The target was a four helix bundle protein from Chitinophagaceae.

Target sequence: MVQQIRRAALSVKLNLAEGASRKSSIERSRYLEIARGSVIEIDAALETAVDLHYLNAGELNNTGILLNRCFAMLSKMIDSK

Starting nanobody, numbered sequentially along its chain: QVQLVETGGGLVQTGGSLRLSCKASGRTFSDYSMGWFRQAPGKERDFVAKILWDGSRTTYADSVKGRFTISRDNASNMVYLLMNNLKPEDTAVYYCAAGKPLFVGLYIPENYDYWGQGTQVTVSS

Co-folded model of the target and the binder:
Amino acid sequence: MVQQIRRAALSVKLNLAEGASRKSSIERSRYLEIARGSVIEIDAALETAVDLHYLNAGELNNTGILLNRCFAMLSKMIDSK
Amino acid sequence: QVQLVETGGGLVQTGGSLRLSCKASGRTFSDYSMGWFRQAPGKERDFVAKILWDGSRTTYADSVKGRFTISRDNASNMVYLLMNNLKPEDTAVYYCAAGKPLFVGLYIPENYDYWGQGTQVTVSS
């Protein structure tokens, strides 16, 4: 669980940095979509942890806000050019 | 901007079934995760069920697992709550709600952006 979240968070960072360095808009969008997929993976892993009672849902309110901000920003970046 | 209207509430006997429907108006329905909440008299709104924006994941409150099923049809902008084996403690006003696409945090009402007006479900003993 924790290792899956760590891998997904690193994947967001690495693919965002890789996408930002690309000249091609097609290549940039590809890396940004991978980064957004990793945000979705973090969301699913945290939801599973709550569902299994490892976490209280209230403990994740701020995390949920940040994840949705990341999702929205990545989606805008993917849609721009 | 999303408008939500619930239908399908009513009076039913213990052990009975109801299907609630929630019609969403808006071009961005598929951008929202959807939830059902309920509020008994004198109590706060309690989480019942939620479904991810694309329908791929669902989560239920422990008190309704195995009895209730949430589903969505993005082509018709509908969310449903099928309620089987109803109990008197299920008596409440049921609300449909729309929140941001990701699921974490959607257990509490404060994180949903749009709400319907509610439909009464009464389960007689």
């Amino acid at each position: 669980m924790v290792q899956q979240i760590r891998r997904a968070a690193l994947s967001v960072k690495l693919n965002l940095a890789e996408g930002a360095s690309r000249k091609s808009s097609i290549e940039r969008s590809r890396y940004l979509e991978i980064a957004r997929g990793s945000v979705i993976e973090i969301d699913a892993a945290l939801e599973t942890a709550v569902d299994l009672h490892y976490l209280n849902a209230g403990e994740l309110n701020n995390t949920g806000i940040l994840l949705n901000r990341c999702f929205a920003m990545l989606s805008k970046m993917i849609d721009s050019k | 901007q999303v408008q939500l209207v619930e239908t399908g509430g009513g009076l039913v006997q213990t052990g009975g079934s109801l299907r609630l429907s929630c019609k969403a108006s808006g071009r961005t329905f598929s951008d929202y995760s959807m939830g059902w909440f309920r509020q008994a008299p004198g109590k706060e709104r309690d989480f019942v069920a939620k479904i991810l924006w694309d329908g791929s994941r669902t989560t239920y409150a422990d008190s309704v697992k195995g009895r209730f099923t949430i589903s969505r049809d993005n082509a018709s902008n509908m969310v449903y709550l099928l309620m089987n084996n109803l109990k008197p403690e299920d008596t409440a006003v049921y609300y449909c709600a729309a929140g941001k696409p990701l699921f974490v945090g959607l257990y509490i009402p404060e994180n949903y952006d749009y709400w319907g007006q509610g439909t009464q479900v009464t389960v007689s003993s």

All structures and binding outcomes here were computed rather than measured.

## Step 1: Positions 52, 103 and 105

We began with three binder replacements: Leu52 to Arg in CDR2, and Phe103 to Gln and Gly105 to Met in CDR3. Only Phe103 had steady contacts, a backbone hydrogen bond to target Asp43 and packing against Glu47.

According to the prediction, the variant bound better than the start, and it became the incumbent. Gln103 kept both contacts, Arg52 grazed target Ile40, and Met105 covered target Gly64 and Ile65. Binder Arg57 also gained a salt bridge to target Glu47. The added packing and charge pairing plausibly helped.

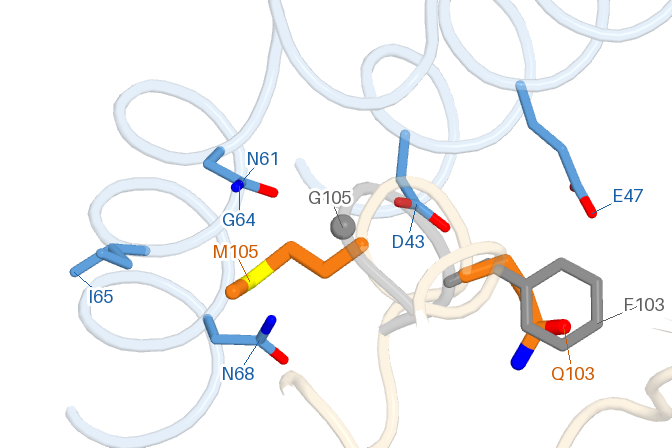
Phe103 to Gln and Gly105 to Met, with old side chains gray, new ones orange, and target residues including Asp43, Glu47, Gly64 and Ile65 blue. Each close-up shows one of several predicted models, with close polar atoms joined by dashes; the discussion ignores those that don't recur across predictions.

## Step 2: Positions 103, 105 and 111

Next came Gln103 to Ile, Met105 to Ser and Asn111 to Asp. The first two held the contacts just described, while Asn111 hydrogen-bonded to target Asn61.

Judged against the incumbent, these conferred diminished predicted binding. Ile103 preserved its position's contacts, but Ser105 and Asp111 hardly reached the target, which may explain the loss.

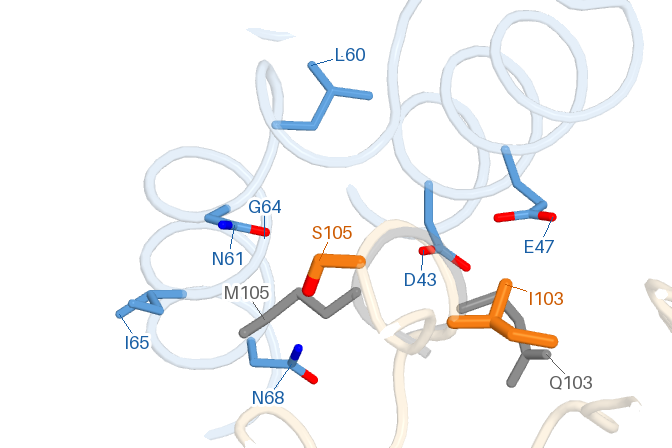
Met105 to Ser and Gln103 to Ile near target Asp43, Glu47 and Gly64.

## Step 3: Position 108

Ile108 to Tyr changed a CDR3 residue resting on target Ala57.

The mutant was expected to bind less avidly than the incumbent. Yet tyrosine kept that contact and added packing and a hydrogen bond at target Gly58, so the contacts left the result unexplained.

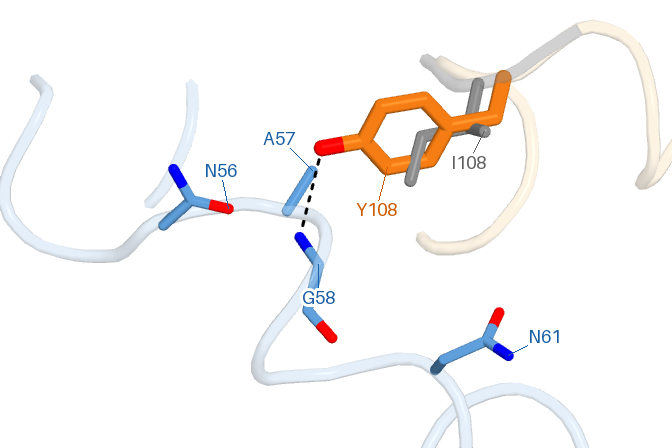
Ile108 to Tyr beside target Ala57 and Gly58.

## Step 4: Positions 100, 102 and 107

This step combined Lys100 to Asn, Leu102 to Asn and Tyr107 to Asp. On the target, Lys100 had touched Asn68; Leu102, Asp43, Leu67, Asn68 and Phe71; and Tyr107, Glu47, Val50 and Ala57.

Versus the incumbent, this was probably a much weaker binder. No reliable pose emerged, perhaps because two hydrophobic contacts had turned polar at once.

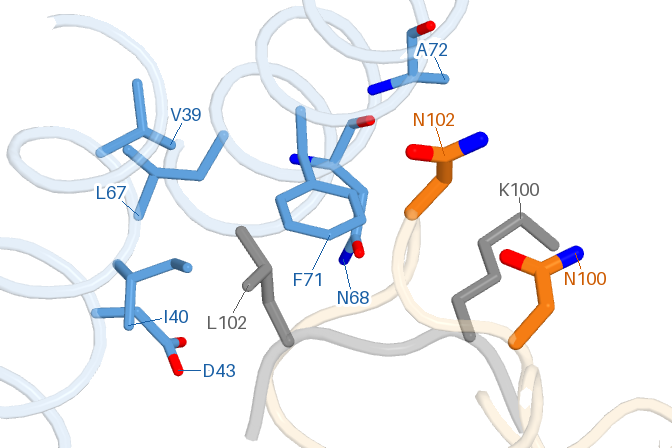
Leu102 to Asn and Lys100 to Asn, overlaid on the earlier pose near target Asn68 and Phe71.

## Step 5: Positions 50, 100 and 105

Then came Lys50 to Asn, Lys100 to Gln and Met105 to Arg. Lys50, in CDR2, had formed a salt bridge with target Glu47; the others lay against target Asn68, Gly64 and Ile65.

With these swapped in, the nanobody ended up a far weaker predicted binder and could not be placed confidently. Losing the salt bridge was one possible cause.

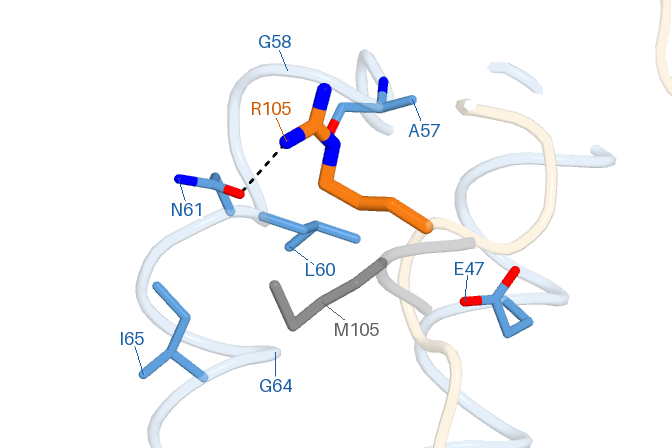
Met105 to Arg near target Gly64 and Ile65.

## Step 6: Position 108

Ile108 to Trp revisited the contact with target Ala57.

According to the prediction, the variant bound far worse than the incumbent, with no dependable pose. Alongside the tyrosine result, this suggested that large rings fitted poorly here.

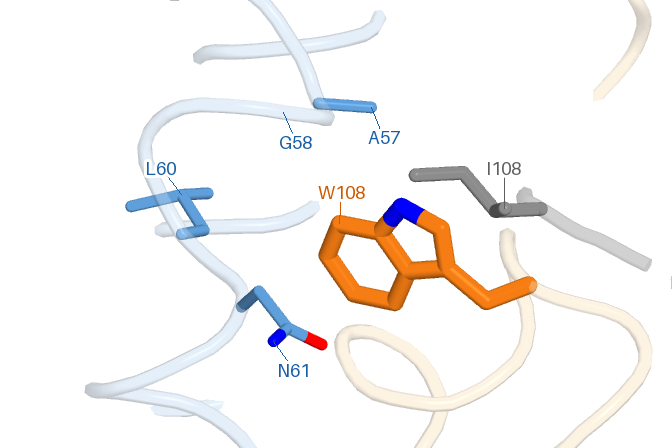
Ile108 to Trp near target Ala57 and Asn61.

## Step 7: Position 108 again

Ile108 to Asp put a small, charged residue at that same contact.

Judged against the incumbent, it conferred essentially no change in computed binding, and isoleucine stayed. Aspartate made no steady contact, so the packing on target Ala57 seemed dispensable.

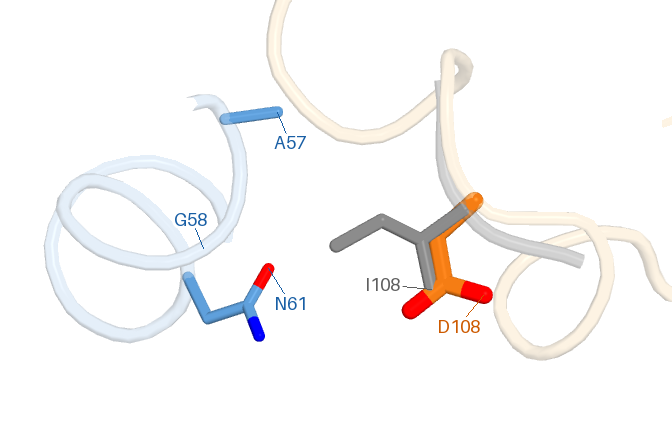
Ile108 to Asp near target Ala57, Gly58 and Asn61.

## Step 8: Positions 101 and 102

Pro101 to Gly and Leu102 to His altered two CDR3 residues that leaned on target Phe71.

The mutant was expected to bind far less avidly than the incumbent. Its pose was uncertain. Glycine may have loosened the loop, and polar histidine may have suited the hydrophobic patch poorly.

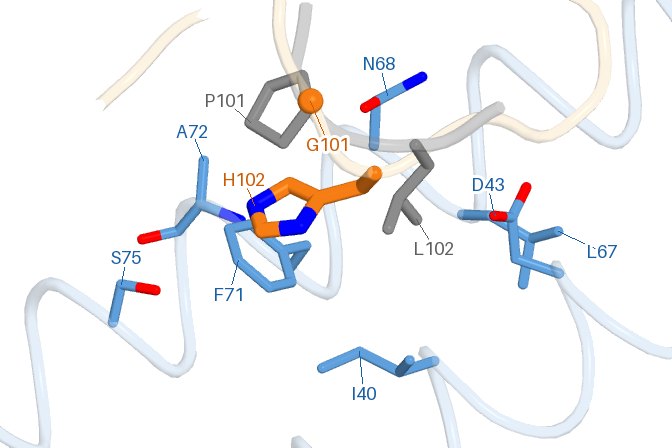
Leu102 to His and Pro101 to Gly, overlaid on the earlier pose near target Leu67 and Phe71.

## Step 9: Positions 104 and 107

Val104 to Ser came with Tyr107 to Lys. Valine had packed against target Leu46 and Leu60, and tyrosine against Glu47, Val50 and Ala57.

Versus the incumbent, this was probably the weaker binder. Ser104 added a hydrogen bond to target Asp43, and Lys107 paired with target Asp51, but these apparently could not repay the lost hydrophobic packing.

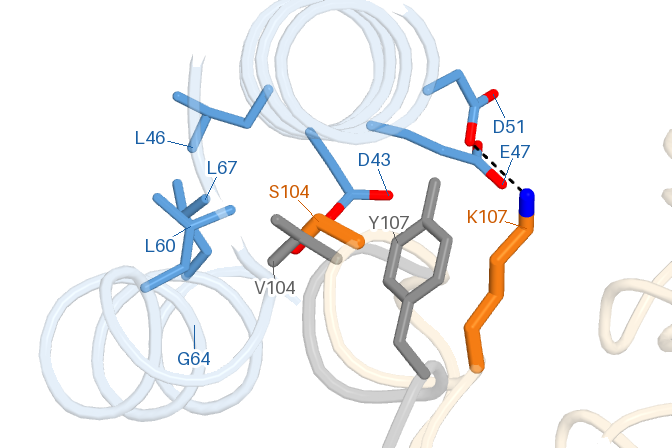
Val104 to Ser and Tyr107 to Lys near target Asp43, Leu46 and Asp51.

## Step 10: Positions 103 and 107

Gln103 to Tyr and Tyr107 to Arg changed two residues lying against target Glu47.

With both swapped in, the nanobody ended up a much weaker predicted binder. Tyr103 kept glutamine's contacts, and Arg107 formed salt bridges with target Glu47 and Asp51. However, binder Arg57 lost its own bridge to Glu47, so the arginines may have competed.

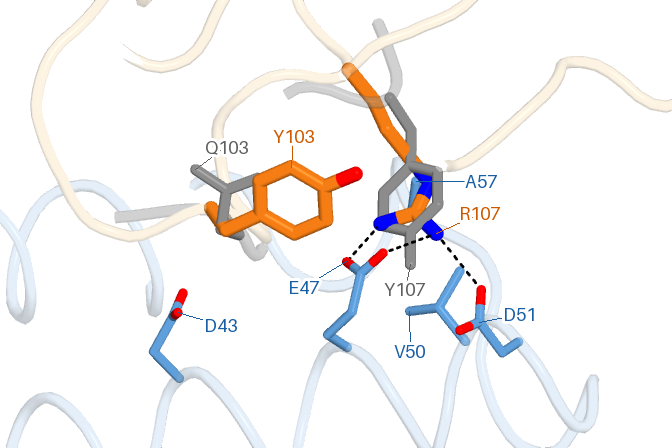
Tyr107 to Arg and Gln103 to Tyr near target Glu47 and Asp51.

## Step 11: Position 103

Gln103 to Phe restored the original residue beside target Asp43 and Glu47.

According to the prediction, this variant bound far worse than the incumbent and lacked a trustworthy pose. Glutamine may suit those acidic neighbours better, although phenylalanine had made the same contacts in the starting design, so context probably mattered.

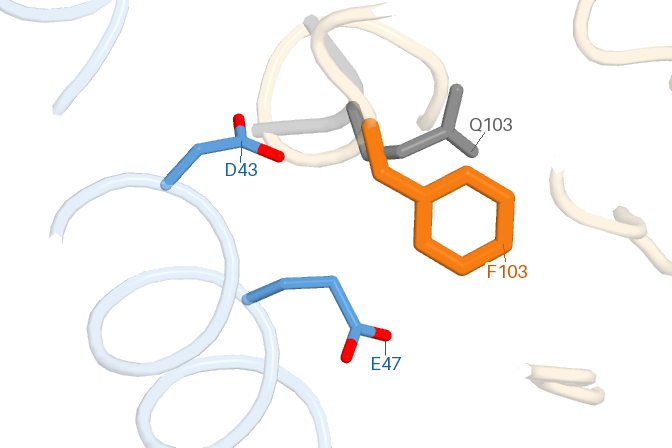
Gln103 to Phe beside target Asp43 and Glu47.

## Step 12: Positions 57, 105 and 111

Here we had Arg57 to Lys, Met105 to Glu and Asn111 to Gln. On the target, Arg57 had engaged Ala44 and Glu47; Met105, Gly64 and Ile65; and Asn111, Asn61.

Judged against the incumbent, these conferred greatly diminished predicted binding, with no convincing pose. Adding negative charge against an acidic target was one suspect among three.

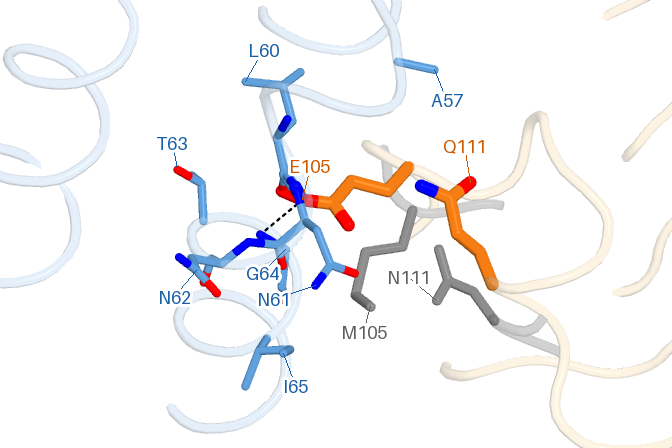
Met105 to Glu and Asn111 to Gln near target Asn61, Gly64 and Ile65.

## Step 13: Positions 57 and 108

Arg57 to Tyr and Ile108 to Gln changed the residues pairing with target Glu47 and touching target Ala57, respectively.

The mutant was expected to bind less avidly than the incumbent. Tyr57 hydrogen-bonded to target Glu47 and Thr48, perhaps a poor substitute for a salt bridge, while Gln108 only brushed the surface.

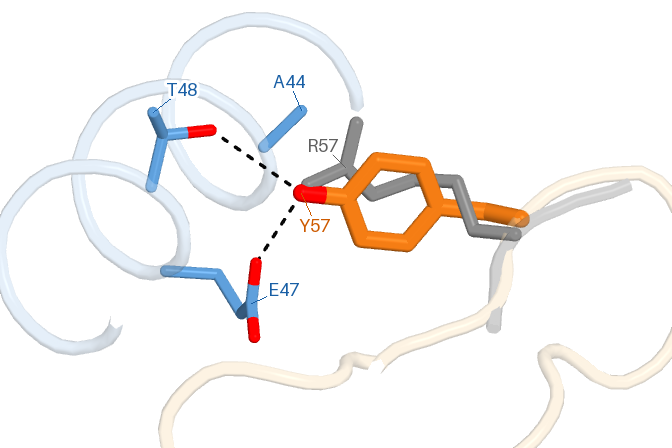
Arg57 to Tyr near target Ala44, Glu47 and Thr48.

## Step 14: Positions 59 and 104

Thr59 to Ser accompanied Val104 to His. Threonine, in CDR2, had hydrogen-bonded to target Glu47; valine sat against target Leu46 and Leu60.

Versus the incumbent, this was probably the weaker binder. Ser59 bonded to target Asp51 instead, and His104 gained contacts, but binder Lys65 lost its salt bridge to Asp51. Burying polar histidine beside leucines may also have been costly.

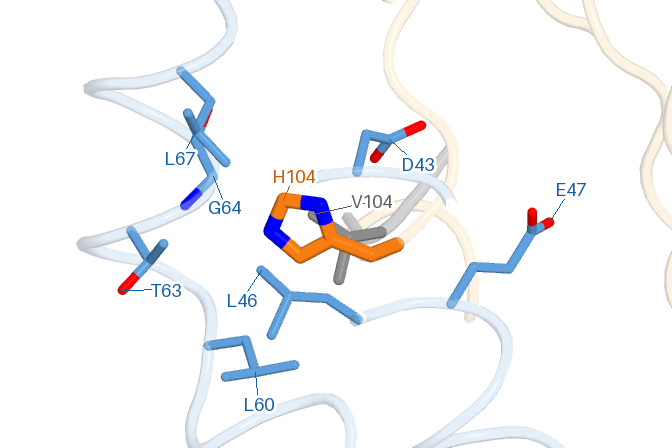
Val104 to His near target Asp43, Leu46 and Leu60.

## Step 15: Position 107

Tyr107 to Asp now came alone, replacing the ring over target Glu47, Val50 and Ala57.

With aspartate swapped in, the nanobody ended up a far weaker predicted binder. The ring's packing vanished, and the new charge sat near target Asp51, probably repelling it.

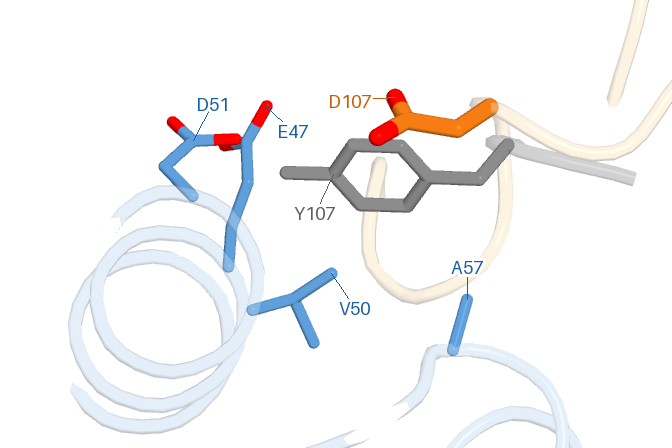
Tyr107 to Asp near target Glu47, Val50 and Asp51.

## Step 16: Positions 100 and 102

Lys100 to Leu and Leu102 to His changed two neighbours of target Asn68.

According to the prediction, the variant bound far worse than the incumbent, and its placement was unresolved. Steps 4 and 8 had also removed Leu102, making it the common suspect.

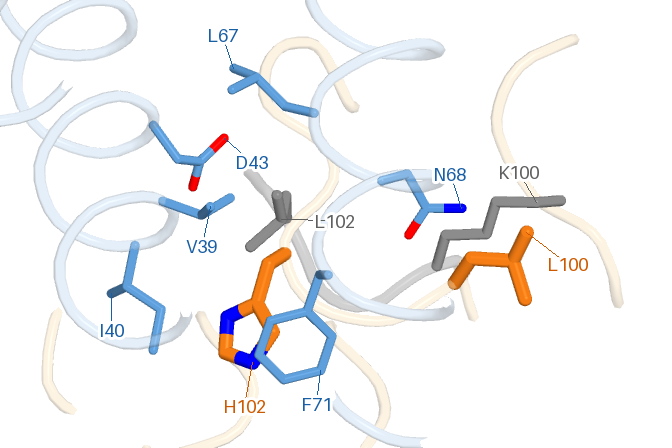
Leu102 to His and Lys100 to Leu near target Leu67, Asn68 and Phe71.

## Step 17: Position 107

Tyr107 to Trp enlarged the ring that lay over target Val50 and Ala57 and hydrogen-bonded to the backbone of Glu47.

Judged against the incumbent, it conferred improved predicted binding and was carried forward. Tryptophan gave up that hydrogen bond but extended the packing to target Asp51, suggesting that broad aromatic coverage mattered more.

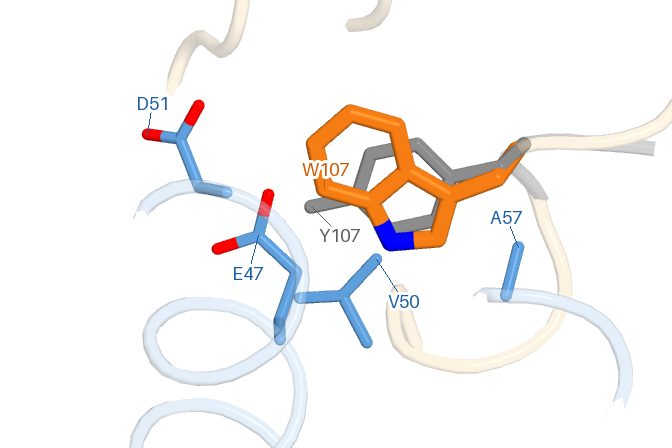
Tyr107 to Trp near target Glu47, Val50, Asp51 and Ala57.

## Step 18: Position 102

Leu102 to Ser changed only the residue nestled against target Asp43, Leu67, Asn68 and Phe71.

The mutant was expected to bind far less avidly than the new incumbent, and no credible pose remained. Serine was presumably too small and polar to cover that patch.

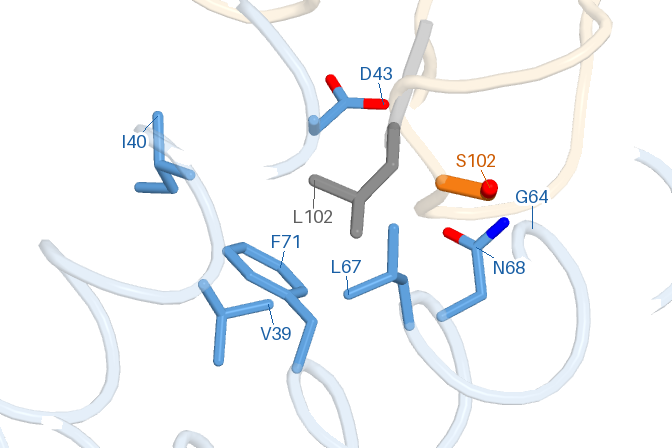
Leu102 to Ser, overlaid on the earlier pose near target Leu67 and Phe71.

## Step 19: Positions 100 and 104

Lys100 to Pro came with Val104 to Leu. Lysine had touched target Asn68, and valine target Leu46 and Leu60.

Versus the incumbent, this was probably the stronger binder, and both replacements stayed. The old contacts survived, and Leu104 also reached target Glu47, Thr63 and Gly64. Leucine may have filled the space better, and proline may have stiffened the loop, but neither was tested alone.

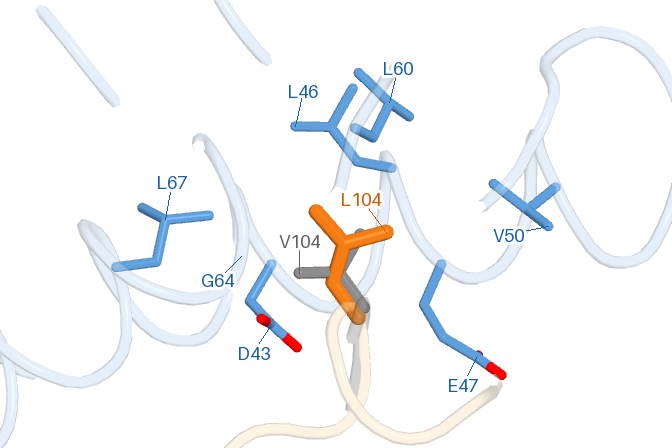
Val104 to Leu near target Leu46, Leu60 and Gly64.

## What the predictions favored

Step 19 gave the best design, predicted to bind far better than the start. It carried Leu52 to Arg, Lys100 to Pro, Phe103 to Gln, Val104 to Leu, Gly105 to Met and Tyr107 to Trp.

Final sequence: QVQLVETGGGLVQTGGSLRLSCKASGRTFSDYSMGWFRQAPGKERDFVAKIRWDGSRTTYADSVKGRFTISRDNASNMVYLLMNNLKPEDTAVYYCAAGPPLQLMLWIPENYDYWGQGTQVTVSS

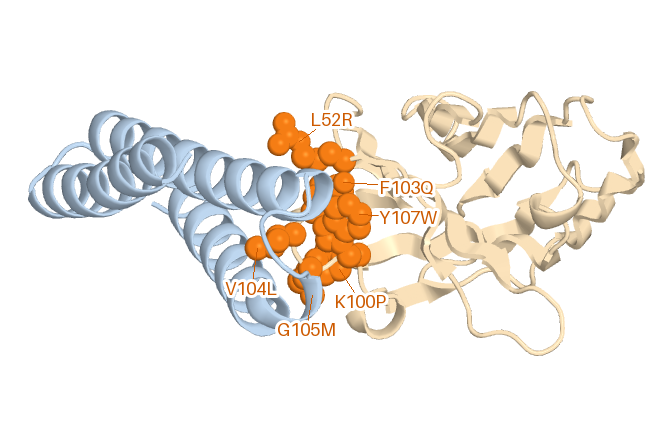
The final complex, with the target pale blue, the binder pale orange, and side chains differing from the start as orange spheres.

So what did this target want? The predictions favored hydrophobic CDR3 side chains along its helices: Leu102 against target Leu67 and Phe71, Leu104 against Leu46 and Leu60, Met105 over Gly64 and Ile65, and Trp107 over Val50 and Ala57. Around that core, the backbone at binder positions 103 and 104 held target Asp43, while binder Lys50 and Arg57 supplied positive partners for target Glu47. Single replacements supported Leu102, Gln103 and Trp107 most directly.

The predictions argued against small polar residues at binder position 102, phenylalanine at 103, charge at 107 and large rings at 108. Less certainly, because those replacements came in groups, they also disfavored polar residues at 104 and 105. New hydrogen bonds and salt bridges did not appear to make up for lost hydrophobic packing.